Substitutions in a minibinder against an ECF-type sigma factor

The target is an RNA polymerase ECF-type sigma factor from an Oceanospirillales bacterium: MINKIYIEYLLLKDDNESFQQVLSIIHPKLLSFAQGIVKDKSKSQDAVQESMMAITKGYSKLKDYRKFHLWIYQVTRNKCLDMIRKNHKYKNDCDLTSLEEMRAQKNDVDLQLDMMYLIKQLPHKQKNVIQLFYYDGFNIREIADILKTPEGSIKSLLFDARENLRQQIGE

The starting binder has 72 residues: SRLSEDELTDLEIFAVFQAQVLPEESIVESGDERVLTDEAAEQSLELFRSLGYEGVTEEDTRRIMAAALRSR

Structure prediction before any mutation:
Amino acid sequence: MINKIYIEYLLLKDDNESFQQVLSIIHPKLLSFAQGIVKDKSKSQDAVQESMMAITKGYSKLKDYRKFHLWIYQVTRNKCLDMIRKNHKYKNDCDLTSLEEMRAQKNDVDLQLDMMYLIKQLPHKQKNVIQLFYYDGFNIREIADILKTPEGSIKSLLFDARENLRQQIGE
Amino acid sequence: SRLSEDELTDLEIFAVFQAQVLPEESIVESGDERVLTDEAAEQSLELFRSLGYEGVTEEDTRRIMAAALRSR
């Protein structure tokens, strides 16, 4: 569970070193989120880079740093949607990257019992809501706002994700 | 052991994400497995109880986190 208060503390210190630490904390979270939207690894990295630049330029305009955690995902989603519109022309670059990720897999027993592997295999929408709820600690209303999706749909996605994980582990 | 099947699933999901952010000093080798230090196990137990899983024990926490550490 990420401590939102620590990030808010670093933002209030308002110096380059503290903000660079904020960027290092949020980068892997935003990359995982972006990969759930933009399947091309190179393009998801580009979207996150653009998001990080926009966050750097805009965070000081926030009147309430408690909204920073919600805002960074909203910025990243917008950059991902922009990247999807651009990707119609650049579809072939992701194949080698996907193969390299598969080469790092564990044995079959670990795959059946490894909860993180099972989470990574969820349908993309289910994987993103699992991350936002369990890793980032957002409530249903906040997730609905980030994803621009009704709360009832978020509840259904979480229910479906839990059922998928439980069935796979129970095998 | 006093956890429902749904509660166990929730904690297993929380645990794999918690395992990704633990500092290396919270983890020790025990035979062929990586496990929590006593201090990290107490902290993880407190975290799980704060999330509403008051029936969770330290033994449950250590077992769940040991499984989660395999993903790290």

The site on the target is a largely hydrophobic, helical surface formed by Met115, Met116, Ile119, Ile130, Tyr134, Tyr135 and Leu165, bordered by Arg162 and Arg166. The binder lays its first helix across it, with Ile13, Val16 and Phe17 on the hydrophobic part and Glu5, Asp6 and Asp10 facing the arginines. Binder Ser71, in the third helix, reaches target Asp114 and Met116.

All structures and binding outcomes here are computed predictions, and none has been measured. Each round makes substitutions in the best binder so far, called the reference.

1. Q: What does Glu12→Trp/Phe14→Val/Phe17→Val do? In the binder's first helix, Glu12 touches target Met115, Phe14 touches target Met1 and Tyr134, and Phe17 spans target Met116, Ile119, Ile130, Tyr134 and Tyr135. A: Predicted binding is greatly reduced, and the starting design remains the reference. The variant cannot be placed reliably. Trading two aromatic rings for valines may remove too much packing, although the bulky tryptophan could also contribute.

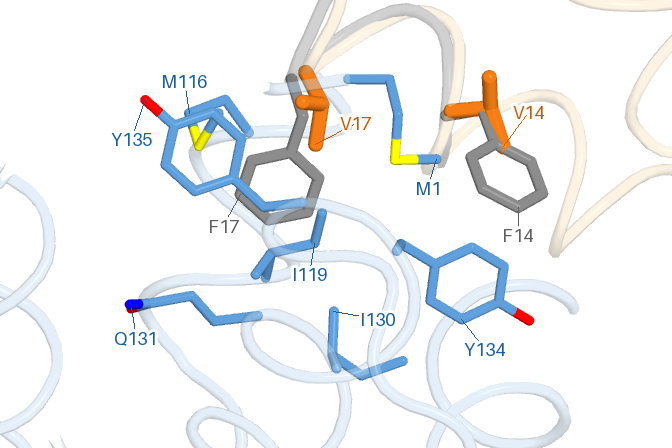
Phe17→Val and Phe14→Val are overlaid on the reference pose, with old side chains gray, new ones orange, and target residues, including Met116, Tyr134 and Tyr135, blue. Each close-up shows one of several predicted models, with close polar atoms joined by dashes; a bond that most other predictions lack is treated as absent in the text.

2. Q: How does Glu12→Arg fare alone, where the glutamate rests against target Met115? A: The modelled interaction gets stronger, and this becomes the reference. Arg12 keeps that contact and hydrogen-bonds to the backbone of Glu171, the target's last residue. A long, positive side chain probably suits this acidic chain end.

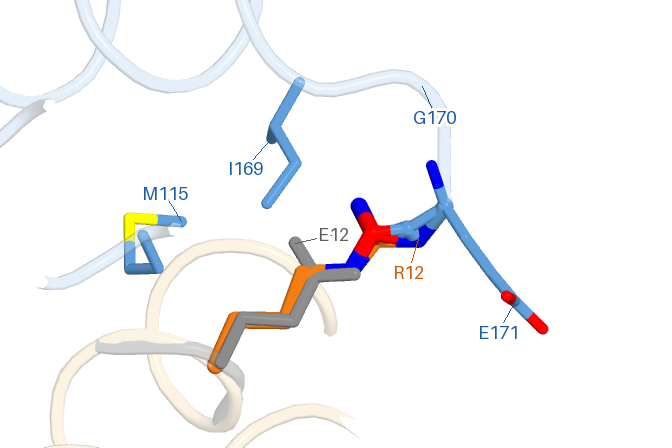
Glu12→Arg is shown with target Met115, Ile169 and Glu171.

3. Q: What follows from Asp6→Glu/Asp10→His? Binder Asp6 now lies near the like charge of target Glu163. Binder Asp10 forms a salt bridge with target Arg162, and both touches and hydrogen-bonds to target Tyr134. A: By the model, the variant is far less likely to bind, and it is dropped. No dependable pose emerges. Losing the negative charge at position 10 is a plausible cause, but this round cannot separate the substitutions.

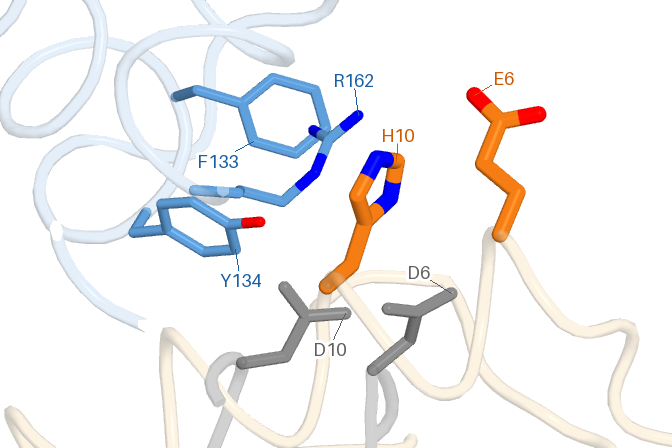
Asp10→His and Asp6→Glu appear with target Phe133, Tyr134 and Arg162.

4. Q: What about Phe17→Glu/Glu59→Ala/Thr61→Val? Phe17 covers the target's hydrophobic patch, while the other two sit in the third helix without steady target contact. A: Predicted binding is essentially unchanged, so the reference stays. Glu17 keeps target Tyr135 and forms a salt bridge with target Lys29. Binder Ile13 gains packing and a backbone hydrogen bond with that tyrosine, while positions 59 and 61 remain uninvolved. The new contacts may offset the lost ring.

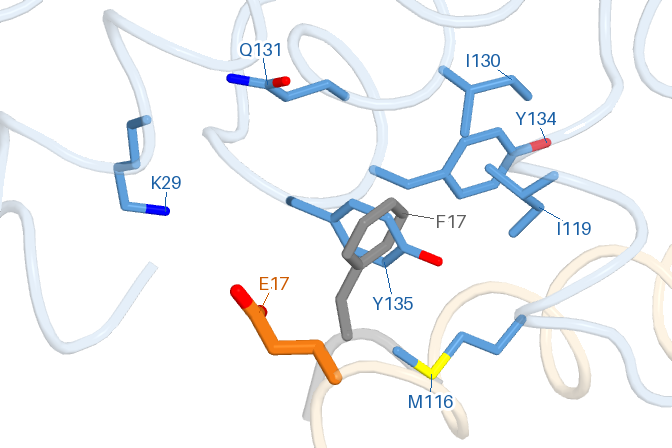
Phe17→Glu is shown with target Lys29, Ile130, Tyr134 and Tyr135.

5. Q: How does Asp6→Glu/Asp10→His/Phe14→Tyr compare? Asp6 is near target Glu163, Asp10 engages target Arg162 and Tyr134, and Phe14 leans on the same tyrosine. A: The modelled interaction gets much weaker, and nothing is kept. The binder's placement is uncertain. Adding tyrosine at position 14 evidently does not rescue the pair from round 3.

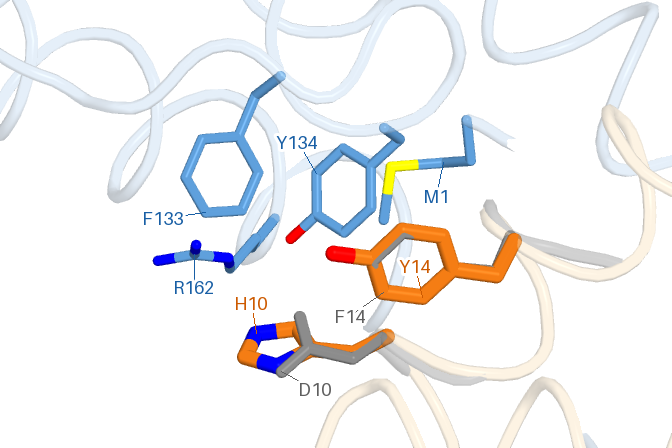
Asp10→His and Phe14→Tyr are overlaid on the reference pose beside target Met1, Tyr134 and Arg162.

6. Q: What happens with Phe17→Ile/Leu51→Tyr/Arg63→Tyr? Phe17 lies on the hydrophobic patch, Leu51 in the second helix touches target Met1, and Arg63 in the third has no lasting target contact. A: Predicted binding falls sharply, leaving the reference in place. There is no trustworthy pose to explain why. Branched isoleucine may fit poorly, or either tyrosine may disturb the binder's own fold.

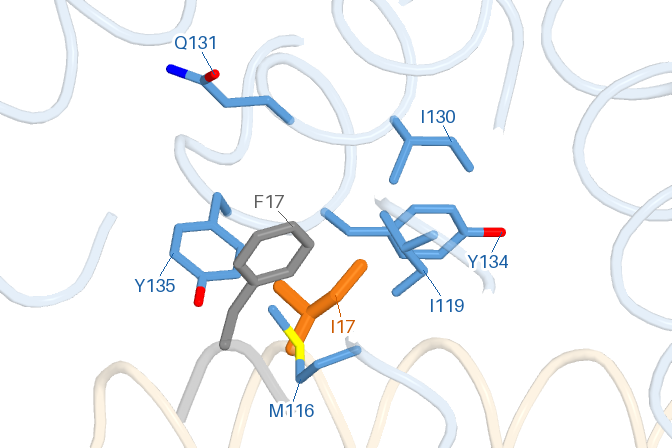
Phe17→Ile appears with target Met116, Ile119, Ile130 and Tyr135.

7. Q: What is the effect of Arg12→Leu/Ile13→Leu? Arg12 contacts target Met115 and Glu171, and Ile13 nestles among target Met115, Ile130, Tyr134 and Leu165. A: The model makes binding much less likely, and neither substitution is retained. Leu12 keeps target Met115 but loses the hydrogen bond, while Leu13 keeps the isoleucine's partners and adds target Ile119. Binder Gln20 leaves target Met116, and binder Ser71 gains hydrogen bonds to the target backbone. The lost arginine or an altered fit may matter, but the contacts hardly explain so large a drop.

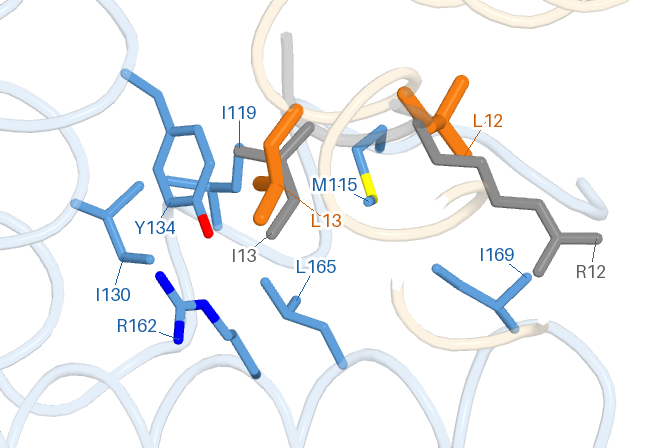
Ile13→Leu and Arg12→Leu are shown with target Met115, Ile119, Tyr134 and Leu165.

8. Q: Where does Glu5→Arg/Asp10→Leu/Phe17→Leu lead? Glu5 touches target Arg166, Asp10 pairs with target Arg162 and Tyr134, and Phe17 occupies the hydrophobic patch. A: The modelled interaction is far weaker, so the reference holds. No reliable complex is predicted. Removing two acids and adding a positive charge near the target's arginines is probably unfavorable, though Leu17 may share responsibility.

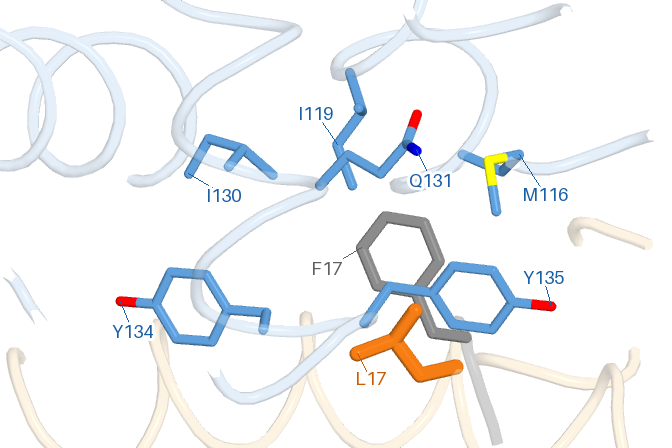
Phe17→Leu is overlaid on the reference pose near target Met116, Ile130 and Tyr135.

9. Q: What does Leu8→Met/Phe17→Tyr bring? Leu8, in the first helix, has no steady target partner, whereas Phe17 meets the hydrophobic patch. A: Predicted binding stays about level, and the variant is set aside. Tyr17 preserves the ring's contacts and adds target Gln131, Met8 stays out of the interface, and binder Thr9 loses touch with target Arg162. The site seems to accommodate the hydroxyl without clear benefit.

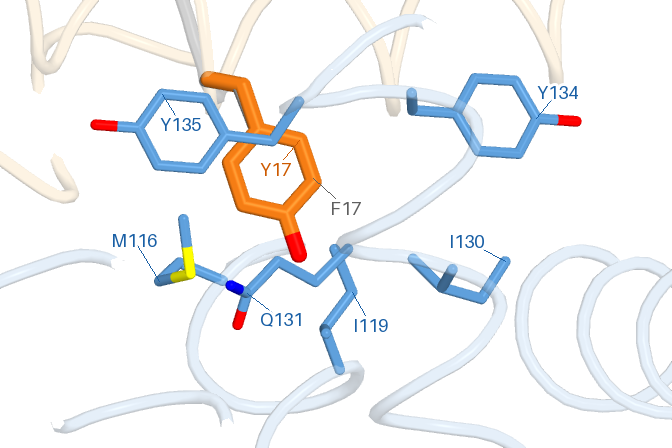
Phe17→Tyr appears with target Ile130, Gln131, Tyr134 and Tyr135.

10. Q: How does Glu5→Ser/Thr9→Ile/Phe14→Tyr fare? These first-helix residues touch target Arg166, Arg162 and Tyr134, respectively. A: Predicted binding is improved, and all three enter the reference. Ser5 hydrogen-bonds to target Arg166 through both side chain and backbone, Ile9 lies against target Arg162, Leu165 and Arg166, and Tyr14 stays on target Tyr134. Binder Arg12 gains a salt bridge with target Glu171, while binder Ile13 loses target Met115. Isoleucine plausibly suits the leucine and the arginines' hydrocarbon stems, but no substitution can be credited alone.

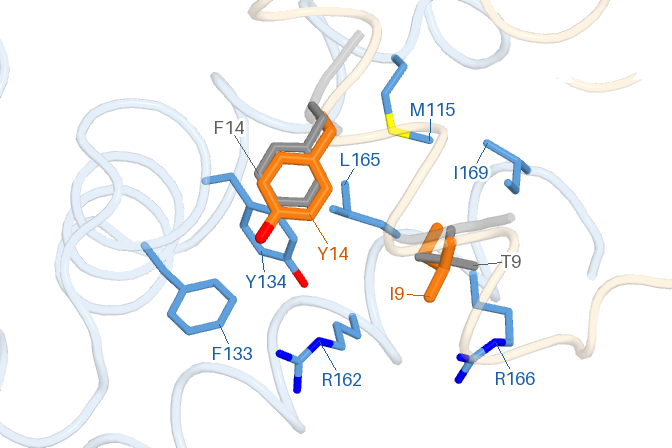
Thr9→Ile and Phe14→Tyr are shown with target Tyr134, Arg162, Leu165 and Arg166.

11. Q: What comes of Leu3→Met, in a binder loop without steady target contact? A: The modelled interaction is about as strong as before, and Leu3 stays. Methionine finds no lasting partner either, which probably explains the result.

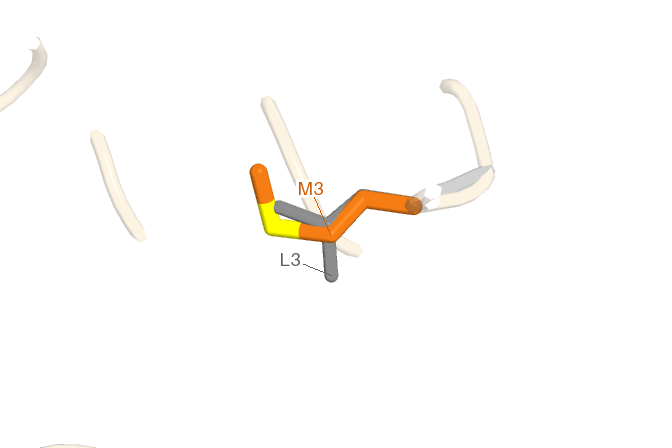
Leu3→Met is shown with no target residue near enough to draw.

12. Q: What does Asp6→Glu do alone, with the aspartate now in a salt bridge to target Arg166? A: Predicted binding is roughly unchanged, and Asp6 is retained. Glu6 only grazes that arginine, and binder Ser5 loses its backbone hydrogen bond to it. This tolerance points to Asp10→His as the likelier problem in rounds 3 and 5, although the reference has since changed.

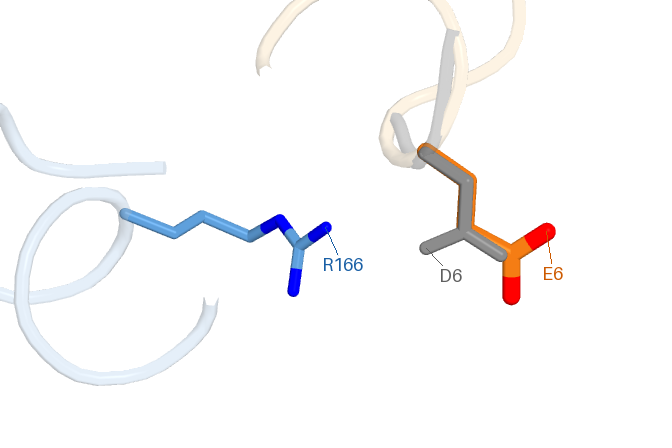
Asp6→Glu appears beside target Arg166.

13. Q: What follows from Ile13→Ser/Phe17→Asn? Ile13 contacts target Ile130, Tyr134 and Leu165, and Phe17 covers the adjoining hydrophobic surface. A: The variant is much less likely to bind, by the model, and is discarded. Ser13 retains only target Tyr134, while Asn17 touches target Tyr135 and hydrogen-bonds to its backbone. Binder Val16 and Leu51 pick up target Tyr135 and Met1, respectively, but this apparently cannot replace the nonpolar packing lost at both substituted positions.

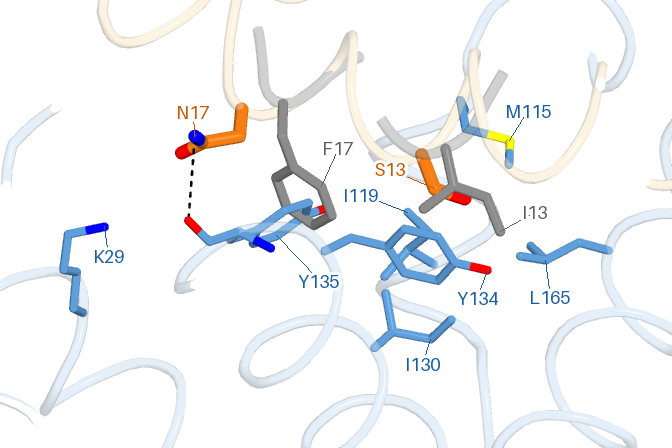
Phe17→Asn and Ile13→Ser are shown with target Ile130, Tyr134, Tyr135 and Leu165.

14. Q: How does Phe17→Glu/Thr61→Val compare? Phe17 still sits on the hydrophobic patch, and Thr61 has no steady target contact. A: The modelled interaction gets stronger, and both are carried forward. As in round 4, Glu17 pairs with target Lys29 and touches target Tyr135, which also gains packing and a hydrogen bond from binder Ile13. These contacts may drive the gain, though Val61, still outside the interface, could act through the fold. The earlier neutral result involves a different reference and also Glu59→Ala, so context seems to matter.

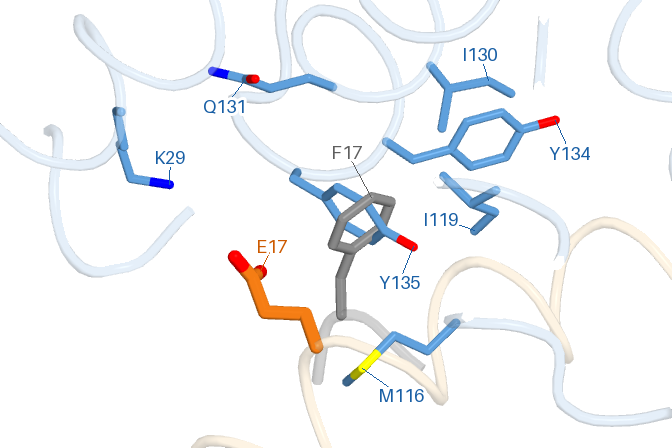
Phe17→Glu appears with target Lys29, Met116, Tyr134 and Tyr135.

15. Q: What happens with Arg12→Tyr? The arginine lies along target Met115 and Ile169 and forms a salt bridge with target Glu171. A: Predicted binding is reduced, so Arg12 stays. Tyrosine keeps both packing partners but loses the salt bridge, suggesting that positive charge adds something that bulk does not supply.

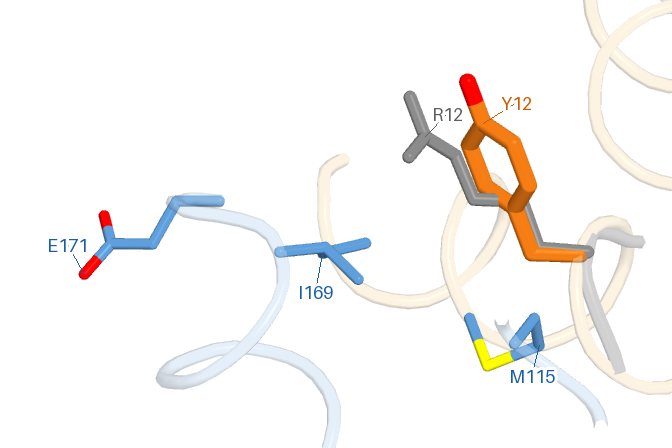
Arg12→Tyr is shown with target Met115, Ile169 and Glu171.

16. Q: What is the effect of Asp10→Thr/Glu17→Phe? Asp10 engages target Tyr134 and Arg162, and Glu17 engages target Lys29 and Tyr135. A: The modelled interaction weakens, and both acids remain in the reference. Thr10 still touches target Tyr134 but lacks the hydrogen bond and salt bridge. Phe17 regains the hydrophobic patch without reaching target Lys29, binder Ile13 loses target Tyr135, and binder Asp6 approaches the like-charged target Glu163. Lost polar contacts at either substituted position could be responsible.

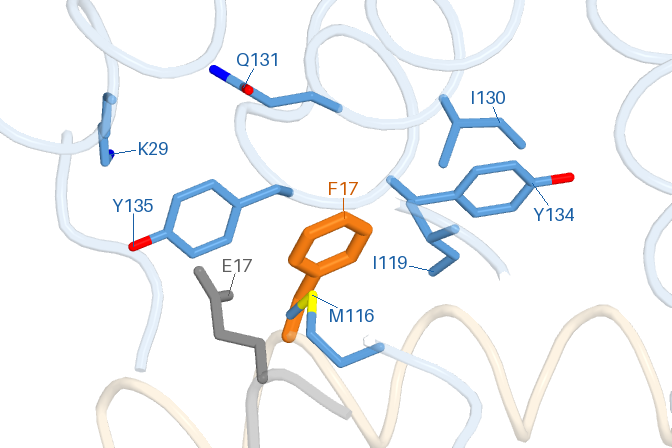
Glu17→Phe appears with target Lys29, Ile119, Ile130 and Tyr135.

17. Q: Where does Asp6→Val/Ile13→Ala lead? Asp6 bridges to target Arg162 and Arg166, and Ile13 sits among target Ile130, Tyr134, Tyr135 and Leu165. A: Predicted binding drops steeply, and the reference stands. Val6 merely brushes target Arg162, Ala13 keeps only target Tyr134, and binder Ser5 loses its hydrogen bond to target Arg166. Together with round 13, this suggests that position 13 needs bulk, although neither round isolates it.

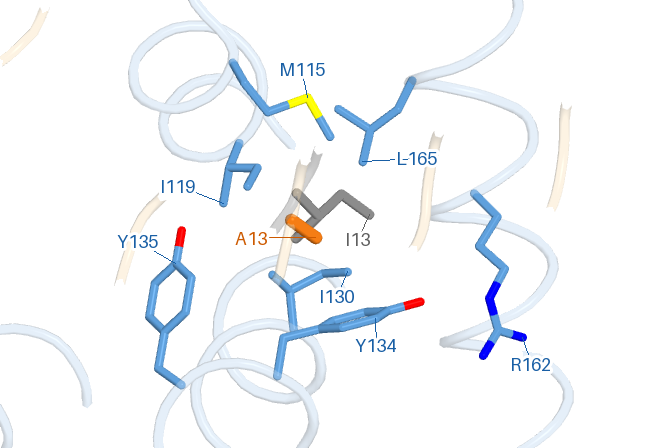
Ile13→Ala is shown with target Ile130, Tyr134, Tyr135 and Leu165.

18. Q: What does Asp6→Tyr/Asp10→Ile/Val16→Ile do? Asp6 pairs with target Arg162 and Arg166, Asp10 with target Arg162 and Tyr134, and Val16 rests on target Met115 and Met116. A: Binding becomes far less likely in the model, and none is adopted. The variant has no dependable pose. Removing both acids opposite the arginines is the likely cause, while the effect of Ile16 is unresolved.

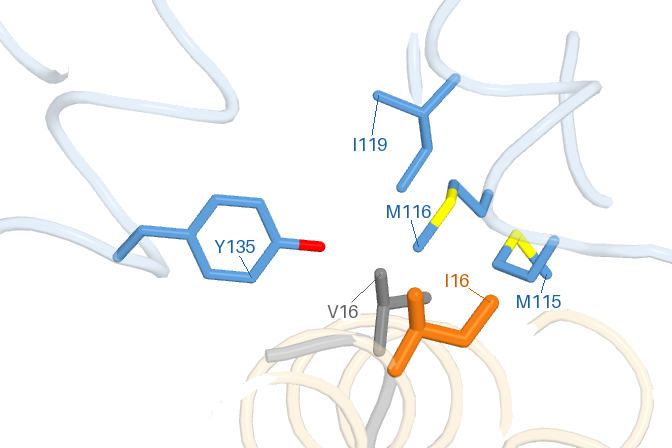
Val16→Ile is overlaid on the reference pose beside target Met115, Met116, Ile119 and Tyr135.

The best design is that of round 14, with predicted binding far better than at the start. It carries Glu5→Ser/Thr9→Ile/Glu12→Arg/Phe14→Tyr/Phe17→Glu/Thr61→Val, and its interface is modelled with confidence.

Its sequence is: SRLSSDELIDLRIYAVEQAQVLPEESIVESGDERVLTDEAAEQSLELFRSLGYEGVTEEDVRRIMAAALRSR

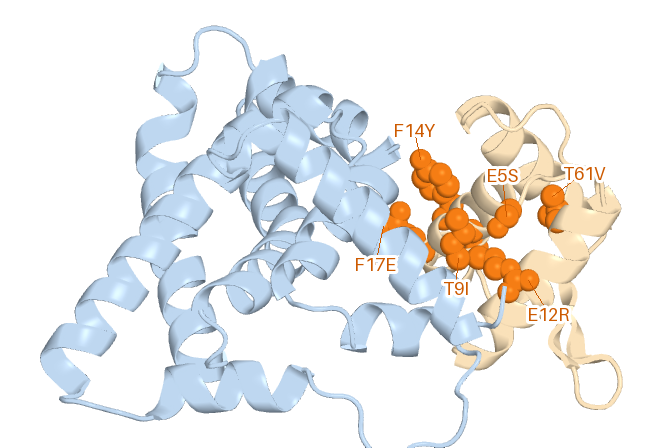
The whole final complex has the target in pale blue and the binder in pale orange, with side chains that differ from the start as orange spheres.

The predictions favor a first helix with a nonpolar center and complementary charges around it. At the center, binder Ile13 meets target Ile130, Tyr134, Tyr135 and Leu165. It is supported by hydrophobic Ile9 and Val16 and an aromatic ring at position 14, while binder Gln20 and Ser71 cover target Met116.

Around that center, the favored binder has acids at positions 6 and 10 facing the target's arginines, with Ser5 hydrogen-bonding to target Arg166. Arginine at position 12, opposite target Glu171, has the clearest support from single substitutions. Position 17 accepts either an aromatic ring on the hydrophobic patch or, as in the best design, a glutamate reaching target Lys29.

The predictions argue against replacing binder Asp10 or Arg12, shrinking or reshaping Ile13, and putting valine, isoleucine or leucine at position 17. Except for Arg12, these cautions rest on combined substitutions, so each position's share remains uncertain.